# Designing a minibinder against an Oenococcus glycosyltransferase-related enzyme

The target is a glycosyltransferase-related enzyme from Oenococcus, or possibly one domain of it.

Target sequence: MKLTSTVIMAAFNGSKYIYDQLDSIANQKLKPTKVIIRDDCSTDDTETIVKNFIFEHDLQNSWDFQVNPERKGWRDNFMDMVDQTDTDIVFFADQDDIWNKNKISESMKCFSENDDMEVLVSDYNFLPADQKILPKDTIDEVGNGDVGQVIPDLHNLIIRRDGCSMAFKKSIIGPLEEVYAGIRSDSNGLDQAHDQATWLAGLMRESLYHVNQPLMVHRAHLDSTWQTVRKNNRSLFVGLPEEGPNYIVFLKSIQNFLLHSYSYSRFSKQAQQKLEKVIAEEIDLLANPV

Starting binder sequence: GVEQIRKDLEKIRKRFEAFKKAVNNGEMIAKVARKTYFALKIKARKVLRDIRKLPEEEFKEEKKELLKQIKKLLKDMDKFKKENQ

In silico complex, binder last:
């Protein structure tokens, strides 16, 4: 049976790069069934560029563009679009990347070959392309080297491939909404983004997979390099909650979510038990530092 | 066992040294650098937990030496973070 797909894209002040991303999606070897684009009240030419692209390429029947009536922020913008999808597979798209021509076709092949797969992430290359070999974020996984199942462990609690590489089955939408609502906190915890929530939902259902293939190009913006961060009098380690009080709050929020999520039919019992153990051990270790 | 812990510790140490070199040379996107540092810390703490789980009676001397090594690695990581705040 042929799987259907929706690409969802949050747009905000994307006029510099959004045309290239739209073009890369429109020129996929396997076309998406639908594209949903929600502009979060841009103040540049983003709206005009998107509307003109859709018109010029005769995409009005399958590409749905709207401007949000008020700013939502990118996290909630994506989550609202998830609720508007009705296809078998959903792809998250950032406005400023470039998709390889085979991204949709390879992703859909992965889903068709493994019924257990609900969430798929891929590798990606960077622009500028002259990035040297760098230590890269690793994934603890088991598999044949082409596609690996991401295992539920402490390392994998934090998303290891950005949402720009992520696709998922509609069957994960309920679980991911529970994670997004249940772990999202305004108590200075780790801000749960749509992609972190999707990653965790797949992890806890033991249905999260990684294809060891770059399927897109992710732009490295100049002001995000370490040299630029230092020039702007910013610390390398400020703004991410992966260590310190925010990490402990994040771990405790997951711990609390697992305690109140008593239905093993929604999430894997084995994954929950393993994660409960490793989270408790990490919290204990952080309370008694080296 | 002990041999796997030694392999994990050496792997983390080598990755941390390569990471420091890449950061000092300006060869990393800041977001990637932060995620890489945090990932290495998580792995190092896992090694510490694995060492603590070694049976004391069977591996007393190995446990003592490995604890010294992992604690030094964690301190070196903390020093690097402070120097780059």
């Amino acid at each position: 049976m042929k799987l259907t797909s929706t690409v969802i894209m949050a747009a905000f002040n994307g006029s510099k790069y959004i045309y290239d991303q739209l073009d890369s999606i429109a020129n996929q070897k396997l076309k998406p069934t639908k594209v949903i684009i929600r502009d979060d009240c841009s103040t540049d030419d983003t709206e005009t560029i998107v509307k003109n692209f859709i018109f010029e390429h005769d995409l009005q029947n399958s590409w749905d563009f709207q401007v949000n009536p008020e700013r939502k922020g990118w996290r909630d913008n994506f989550m609202d679009m998830v609720d508007q999808t009705d296809t078998d597979i959903v792809f998250f798209a950032d406005q400023d990347d470039i998709w390889n021509k085979n991204k949709i076709s390879e992703s859909m092949k992965c889903f068709s070959e493994n019924d257990d797969m609900e969430v798929l992430v891929s590798d990606y290359n960077f622009l500028p392309a002259d990035q040297k070999i760098l230590p890269k974020d690793t994934i603890d996984e088991v598999g044949n080297g082409d596609v690996g199942q991401v295992i539920p462990d402490l390392h994998n609690l934090i998303i290891r491939r950005d949402g720009c590489s992520m696709a998922f089955k509609k069957s994960i939408i309920g679980p991911l909404e529970e994670v997004y609502a249940g772990i999202r906190s305004d108590s200075n915890g780790l801000d749960q983004a749509h992609d972190q929530a999707t990653w965790l939902a797949g992890l806890m259902r033991e249905s999260l997979y990684h294809v060891n293939q770059p399927l897109m190009v992710h732009r490295a913006h100049l002001d995000s390099t370490w040299q630029t961060v230092r020039k702007n009098n910013r610390s390398l380690f400020v703004g991410l909650p992966e260590e310190g009080p925010n990490y402990i709050v994040f771990l405790k929020s997951i711990q609390n979510f697992l305690l109140h999520s008593y239905s093993y039919s929604r999430f894997s019992k084995q994954a929950q038990q393993k994660l409960e153990k490793v989270i408790a051990e990490e919290i204990d270790l952080l309370a008694n530092p080296v | 066992g002990v041999e796997q812990i030694r392999k994990d510790l050496e792997k983390i140490r080598k990755r941390f040294e390569a990471f420091k070199k890449a950061v000092n040379n300006g060869e990393m996107i800041a977001k990637v650098a932060r995620k890489t540092y945090f990932a290495l810390k998580i792995k190092a703490r896992k090694v510490l937990r694995d060492i603590r789980k070694l049976p004391e009676e069977e591996f007393k001397e190995e446990k003592k030496e490995l604890l010294k090594q992992i604690k030094k690695l964690l301190k070196d990581m903390d020093k690097f973070k402070k120097e780059n705040q």

All structures and binding changes here are computer predictions rather than laboratory measurements.

## The second helix and its surroundings

What happens with R45I+N84M, which puts hydrophobic side chains on the binder's second and third helices?

Prediction: The mutant ranks far worse than the starting design. Binder R45 lay against target E282, L285 and L286 and formed a salt bridge with E282, while binder N84 touched target W226. The mutant cannot be placed reliably on the target. Losing the salt bridge is a plausible cause, but the two mutations cannot be separated here.

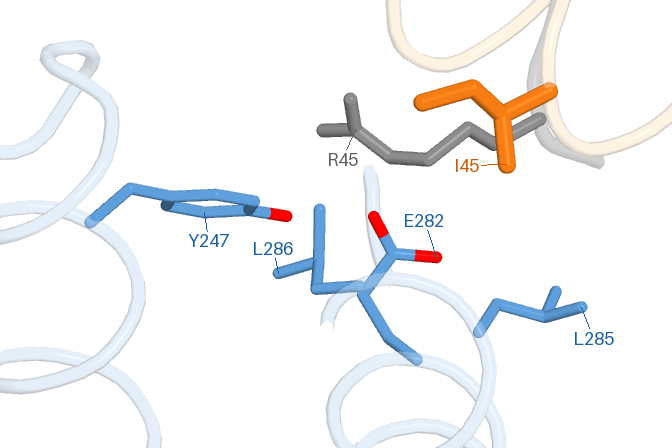
R45I near target E282, L285 and L286, with the old side chain in gray, the new one in orange and target residues in blue. Here and below, any dashes link polar atoms that lie close in one sampled model; some don't hold up in repeat predictions, and the text doesn't count them.

Would the larger, aromatic side chain of V32F make a difference near the start of the second helix?

Prediction: The ranking stays about the same. Binder V32 only grazed target F126 and P135, whereas the phenylalanine rests on target L134. Binder A33 and F80 gain contact with target W226, but binder K35 loses its salt bridge to target D137, so gains and losses may cancel.

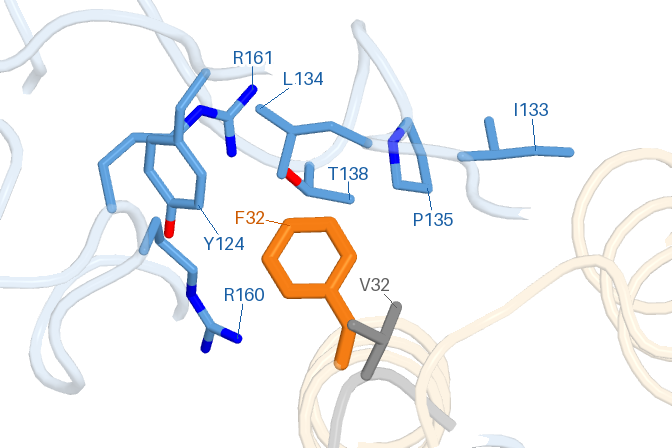
V32F beside target I133, L134 and P135.

What does reversing a charge with R45E do?

Prediction: It is expected to hurt badly, and no dependable binding arrangement emerges. Glutamate would put a negative charge beside target E282, where arginine supplied a positive partner. Its shorter side chain may also cover target L285 and L286 less well.

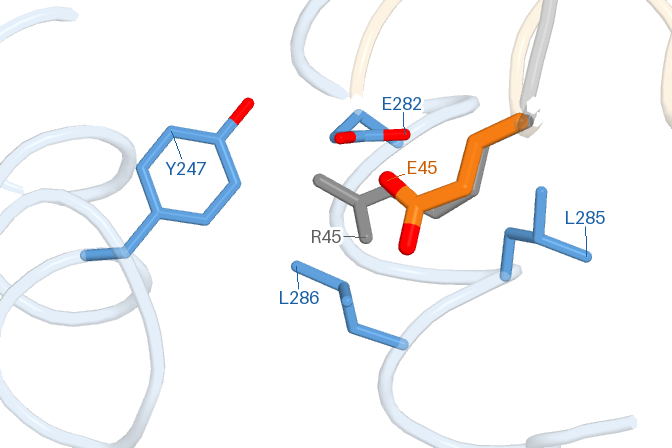
R45E, laid onto the earlier design's pose, near target E282, L285 and L286.

How about a broad aromatic ring at the same position, R45W?

Prediction: This too ranks far worse, with the binder's placement uncertain. Tryptophan could in principle cover the target leucines, but it cannot form a salt bridge with target E282. Isoleucine, glutamate and tryptophan all lack arginine's pairing of a long, flexible chain with a positive tip, which suggests that this site needs it. The starting design remains the best so far.

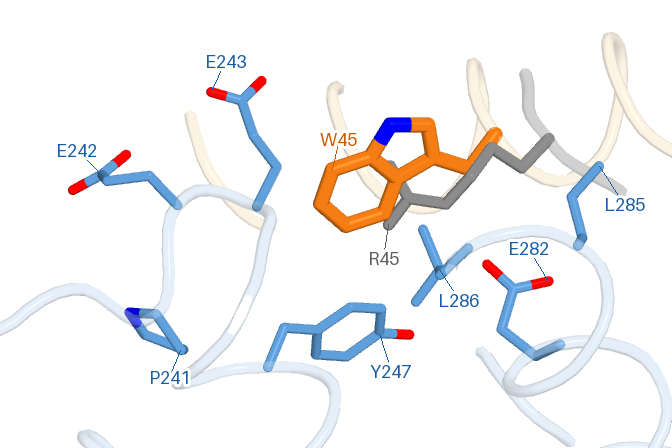
R45W among target Y247, E282, L285 and L286.

One helical turn along, what is the effect of R49I?

Prediction: The mutant ranks better and becomes the best design so far. Isoleucine keeps the arginine's contacts with target E281 and L285 but gives up its salt bridge to target E282. Compact hydrophobic contact may be enough here, with binder R45 still available to pair with that glutamate. Farther away, binder K11 and R15 gain salt bridges to target E141, while binder M28 and K35 lose contacts, so the benefit may not be purely local.

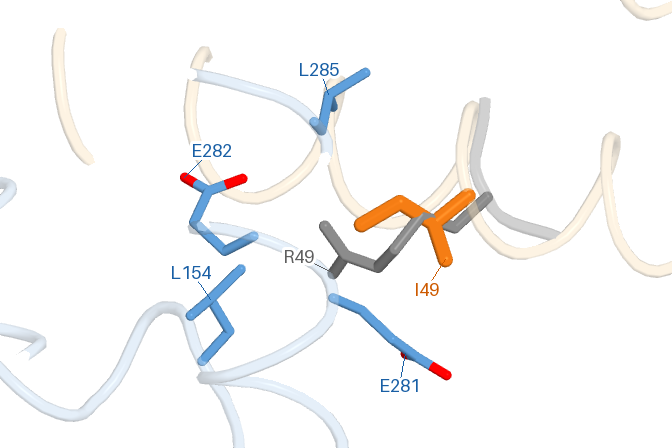
R49I next to target E281, E282 and L285.

## The first helix and the following loop

With R49I in place, how does K11D+G26Y fare?

Prediction: Little change is expected. In the first helix, binder position 11 loses its salt bridge to target E141 and makes no lasting contact. In the loop, tyrosine lies against target W226 and Q227, where glycine only brushed T225 and Q227. Binder V23 and N84 lose interactions with target W226, so the ring may simply trade one set of contacts for another.

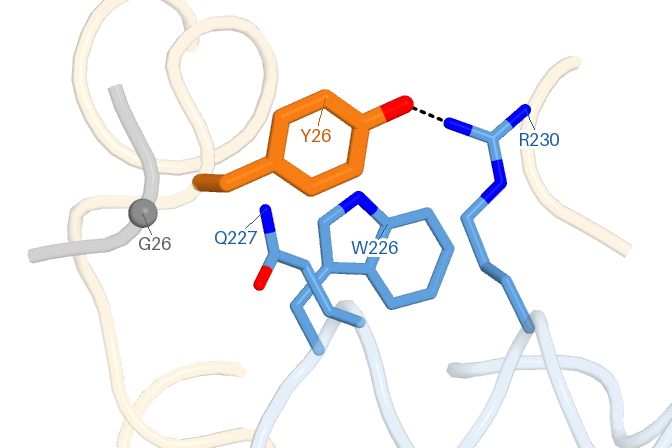
G26Y near target W226, Q227 and R230.

## The middle of the second helix

What follows from I42Q, which swaps a hydrophobic side chain for a polar one?

Prediction: A large drop in ranking follows. Binder I42 nestled against target L154, H155 and Y247. Glutamine still touches L154 and H155, and forms hydrogen bonds to Y247 and the backbone of L154. These probably do not repay the cost of taking a polar amide out of water and losing isoleucine's hydrophobic fit.

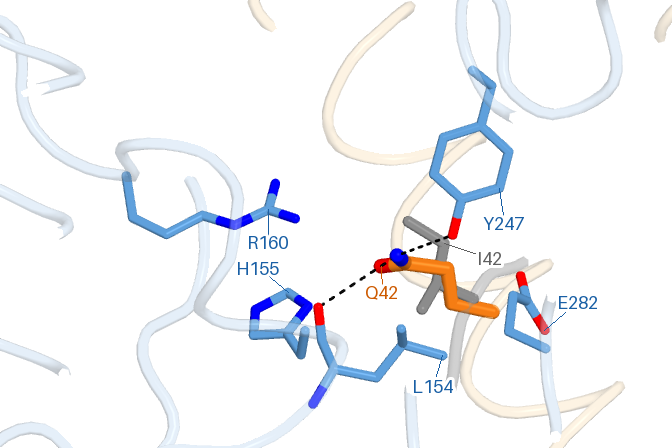
I42Q among target L154, H155 and Y247.

What should we expect from R34Q+K81R, on the second and third helices?

Prediction: The pair is expected to hurt. Binder R34 lay along target L236 and L240; glutamine keeps the L240 contact but meets L236 through a hydrogen bond to its backbone. At binder position 81, arginine preserves lysine's contact with target F237 and salt bridge to E243. Reduced hydrophobic cover at position 34 could be responsible, but neither mutation is tested alone, and the first helix also loses its links to target E141.

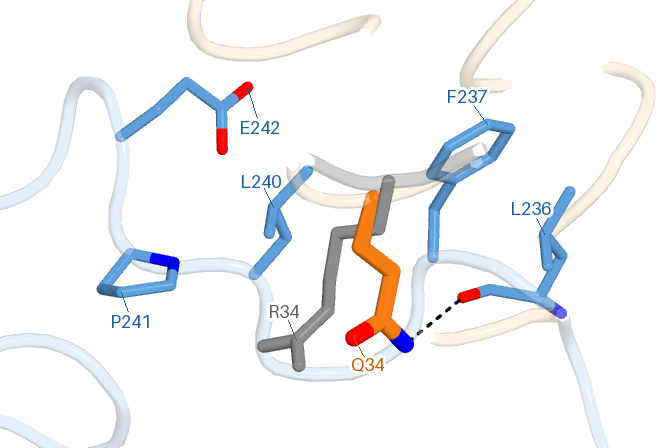
R34Q near target L236, F237 and L240.

How do the neighboring mutations F38M+A39K affect the design?

Prediction: The mutant ranks much worse, and its position on the target cannot be trusted. Binder F38 had rested against target E242 and E243, while the small A39 sat just within reach of target D140, H155 and R160. Lysine might crowd that space or be repelled by R160, though the simultaneous loss of the ring leaves the cause open.

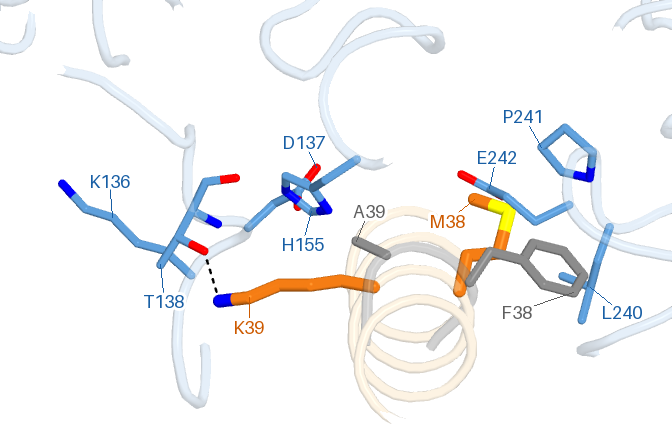
F38M and A39K with target D137, H155, L240, P241 and E242.

And A39G+K46R, which trims one side chain and enlarges another?

Prediction: This pair is expected to help, and it joins R49I in the best design so far. Glycine, like alanine, hardly meets the target. Binder K46 only skimmed target D153 and V278, but arginine lies against target L154 and V278 and forms a salt bridge with E281. That makes K46R the likelier contributor, although the pair is never split. The first helix's links to target E141 disappear, suggesting that they are dispensable.

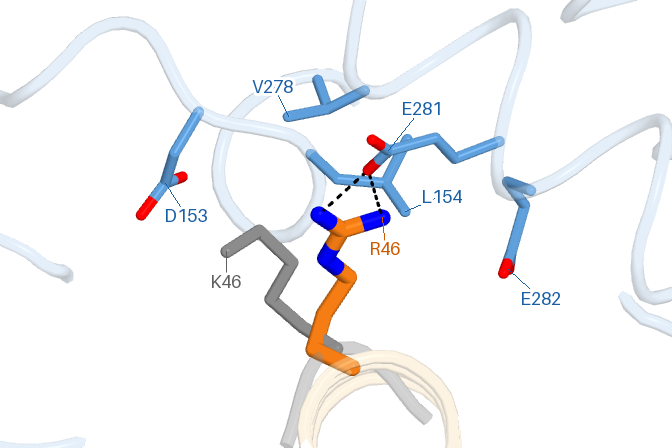
K46R beside target L154, V278 and E281.

Starting from this design, what does the smaller side chain of F38T do?

Prediction: The ranking hardly moves. Binder F38 now spans target I158, L240, P241, E242 and Y247, and threonine retains only E242. Binder F19 and I29 gain contacts while binder M28 and R34 lose some, but the contacts do not really explain this tolerance. It hints that the lysine was the greater problem in F38M+A39K.

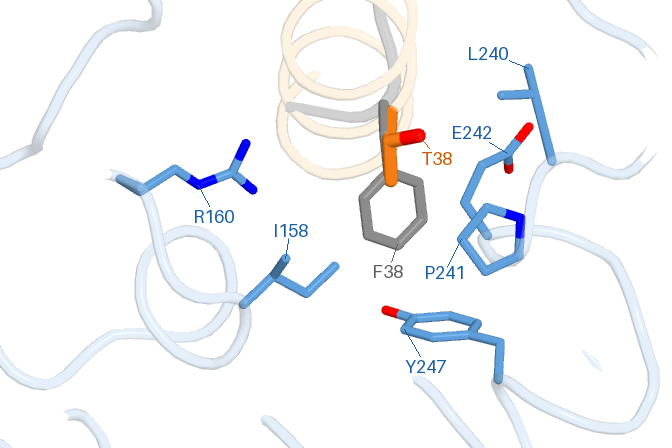
F38T near target I158, L240, P241, E242 and Y247.

What is the result of removing a hydroxyl group with Y37F?

Prediction: No real change is expected. Either binder ring rests against target F237, so the tyrosine's hydroxyl appears to add little.

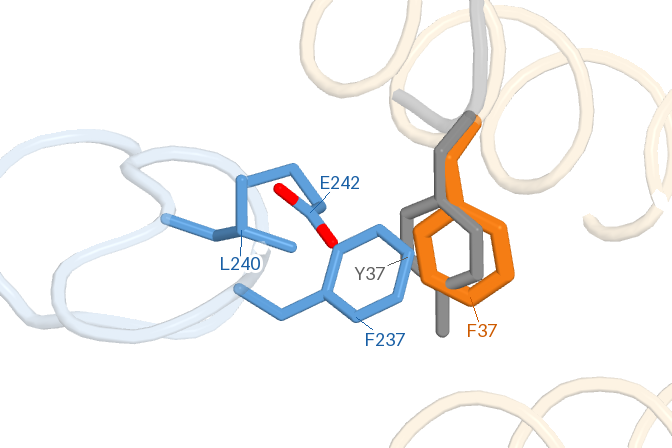
Y37F beside target F237, L240 and E242.

## Along the length of the second helix

How does K31D+L48I, a charge reversal with a hydrophobic swap, compare with the best design so far?

Prediction: The two rank about level. Binder K31 formed a salt bridge with target D162, and aspartate puts a like charge there instead. Binder I48 keeps leucine's contact with target L285 and adds V290, while binder E27 and V32 also gain interactions. Either the salt bridge matters little or these gains offset its loss.

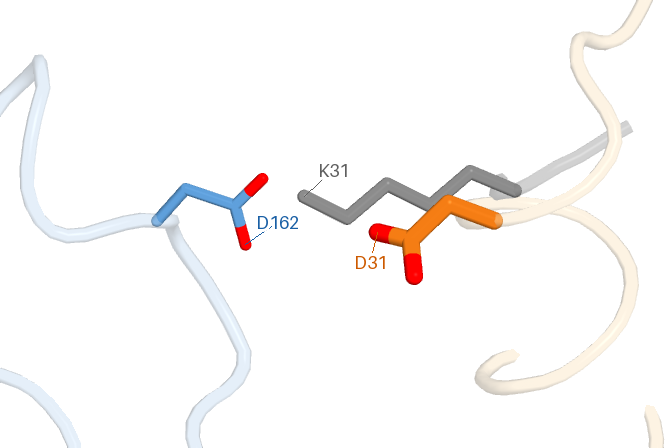
K31D next to target D162.

What about reversing a charge on its own, with K43D?

Prediction: The effect is expected to be neutral. The salt bridge from binder K43 to target D140 gives way to two nearby negative charges. However, aspartate stays against target H155 and adds a hydrogen bond to it, which may compensate.

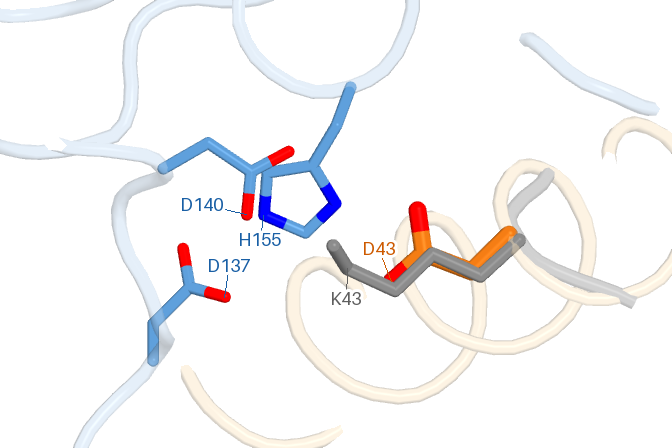
K43D near target D137, D140 and H155.

Where does an aromatic ring in place of arginine, R46F, leave the design?

Prediction: It ranks far below the best design so far. Phenylalanine still touches target L154 and V278, but the salt bridge to E281 is gone, and new contacts from binder R52 and K81 do not make up for it. The original lysine also lacked this bridge, so poor accommodation of the rigid ring, or loss of positive charge near the target's glutamates, may contribute too.

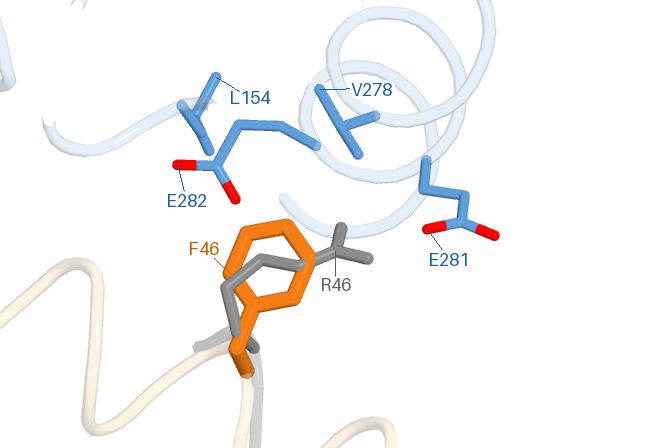
R46F beside target L154, V278, E281 and E282.

What comes of enlarging two side chains with G39V+K53R?

Prediction: The mutant ranks worse. Binder R53 behaves like the lysine, pairing with target E281 while sitting near the like-charged K277. Binder V39 presses against target R160, which glycine scarcely reached. Crowding at position 39 would fit both this result and the one with lysine there, though no mutant isolates it.

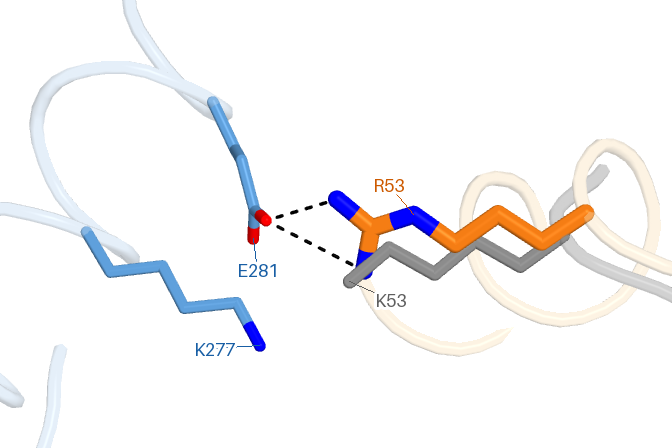
K53R near target K277 and E281.

How does A22I+K31D, which pairs a bulkier first-helix residue with a charge reversal, turn out?

Prediction: It leaves the ranking about where it was. Binder I22 reaches target I133, where alanine had no steady contact, and binder D31 again faces the like charge of target D162. With K31D tolerated alongside different partners, that salt bridge looks optional, although compensation is possible each time.

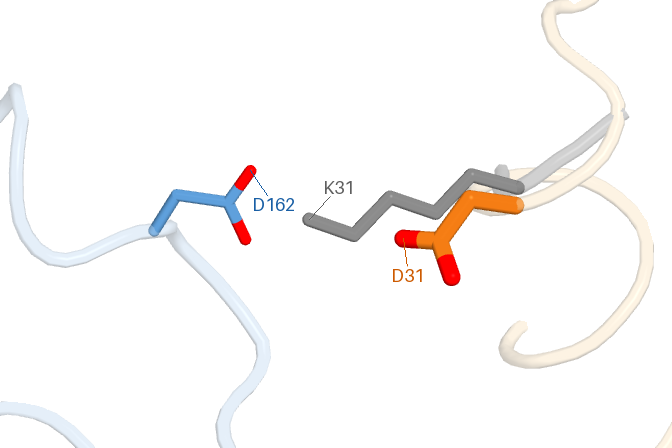
K31D beside target D162.

## What this target wants from a binder

The best design overall carries A39G+K46R+R49I and ranks far better than the start, with a confidently predicted interface.

Final binder sequence: GVEQIRKDLEKIRKRFEAFKKAVNNGEMIAKVARKTYFGLKIKARRVLIDIRKLPEEEFKEEKKELLKQIKKLLKDMDKFKKENQ

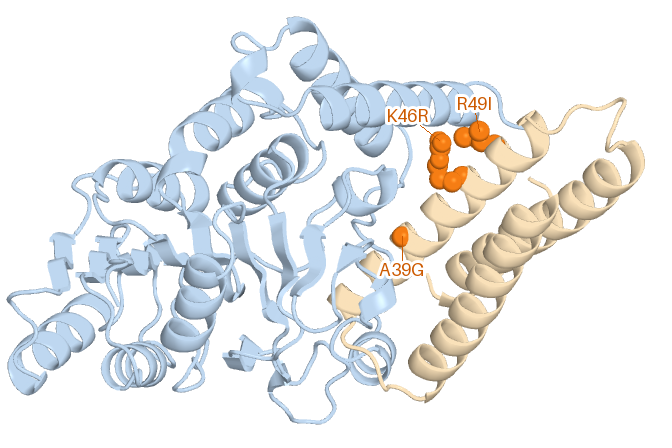
The final complex, with the target in pale blue, the binder in pale orange and the side chains that differ from the start as orange spheres.

The predictions favor a second helix anchored by binder positions 42, 45 and 46. Position 42 suits hydrophobic isoleucine against target L154 and H155. Positions 45 and 46 suit arginine, whose chain covers hydrophobic residues (target L285 and L286 for R45, L154 and V278 for R46) while its tip pairs with E282 or E281, respectively. Beside them, position 49 does better with isoleucine than arginine against target L285.

More tentatively, the predictions favor a very small residue at binder position 39 and keeping R34 along target L236. Positions 31, 32, 37, 38 and 43 tolerate the substitutions tried, despite some lost salt bridges and hydrophobic contacts. The mutations they argue against are a polar amide at 42, an acid at 45, an aromatic ring at 45 or 46 and, probably, added bulk at 39.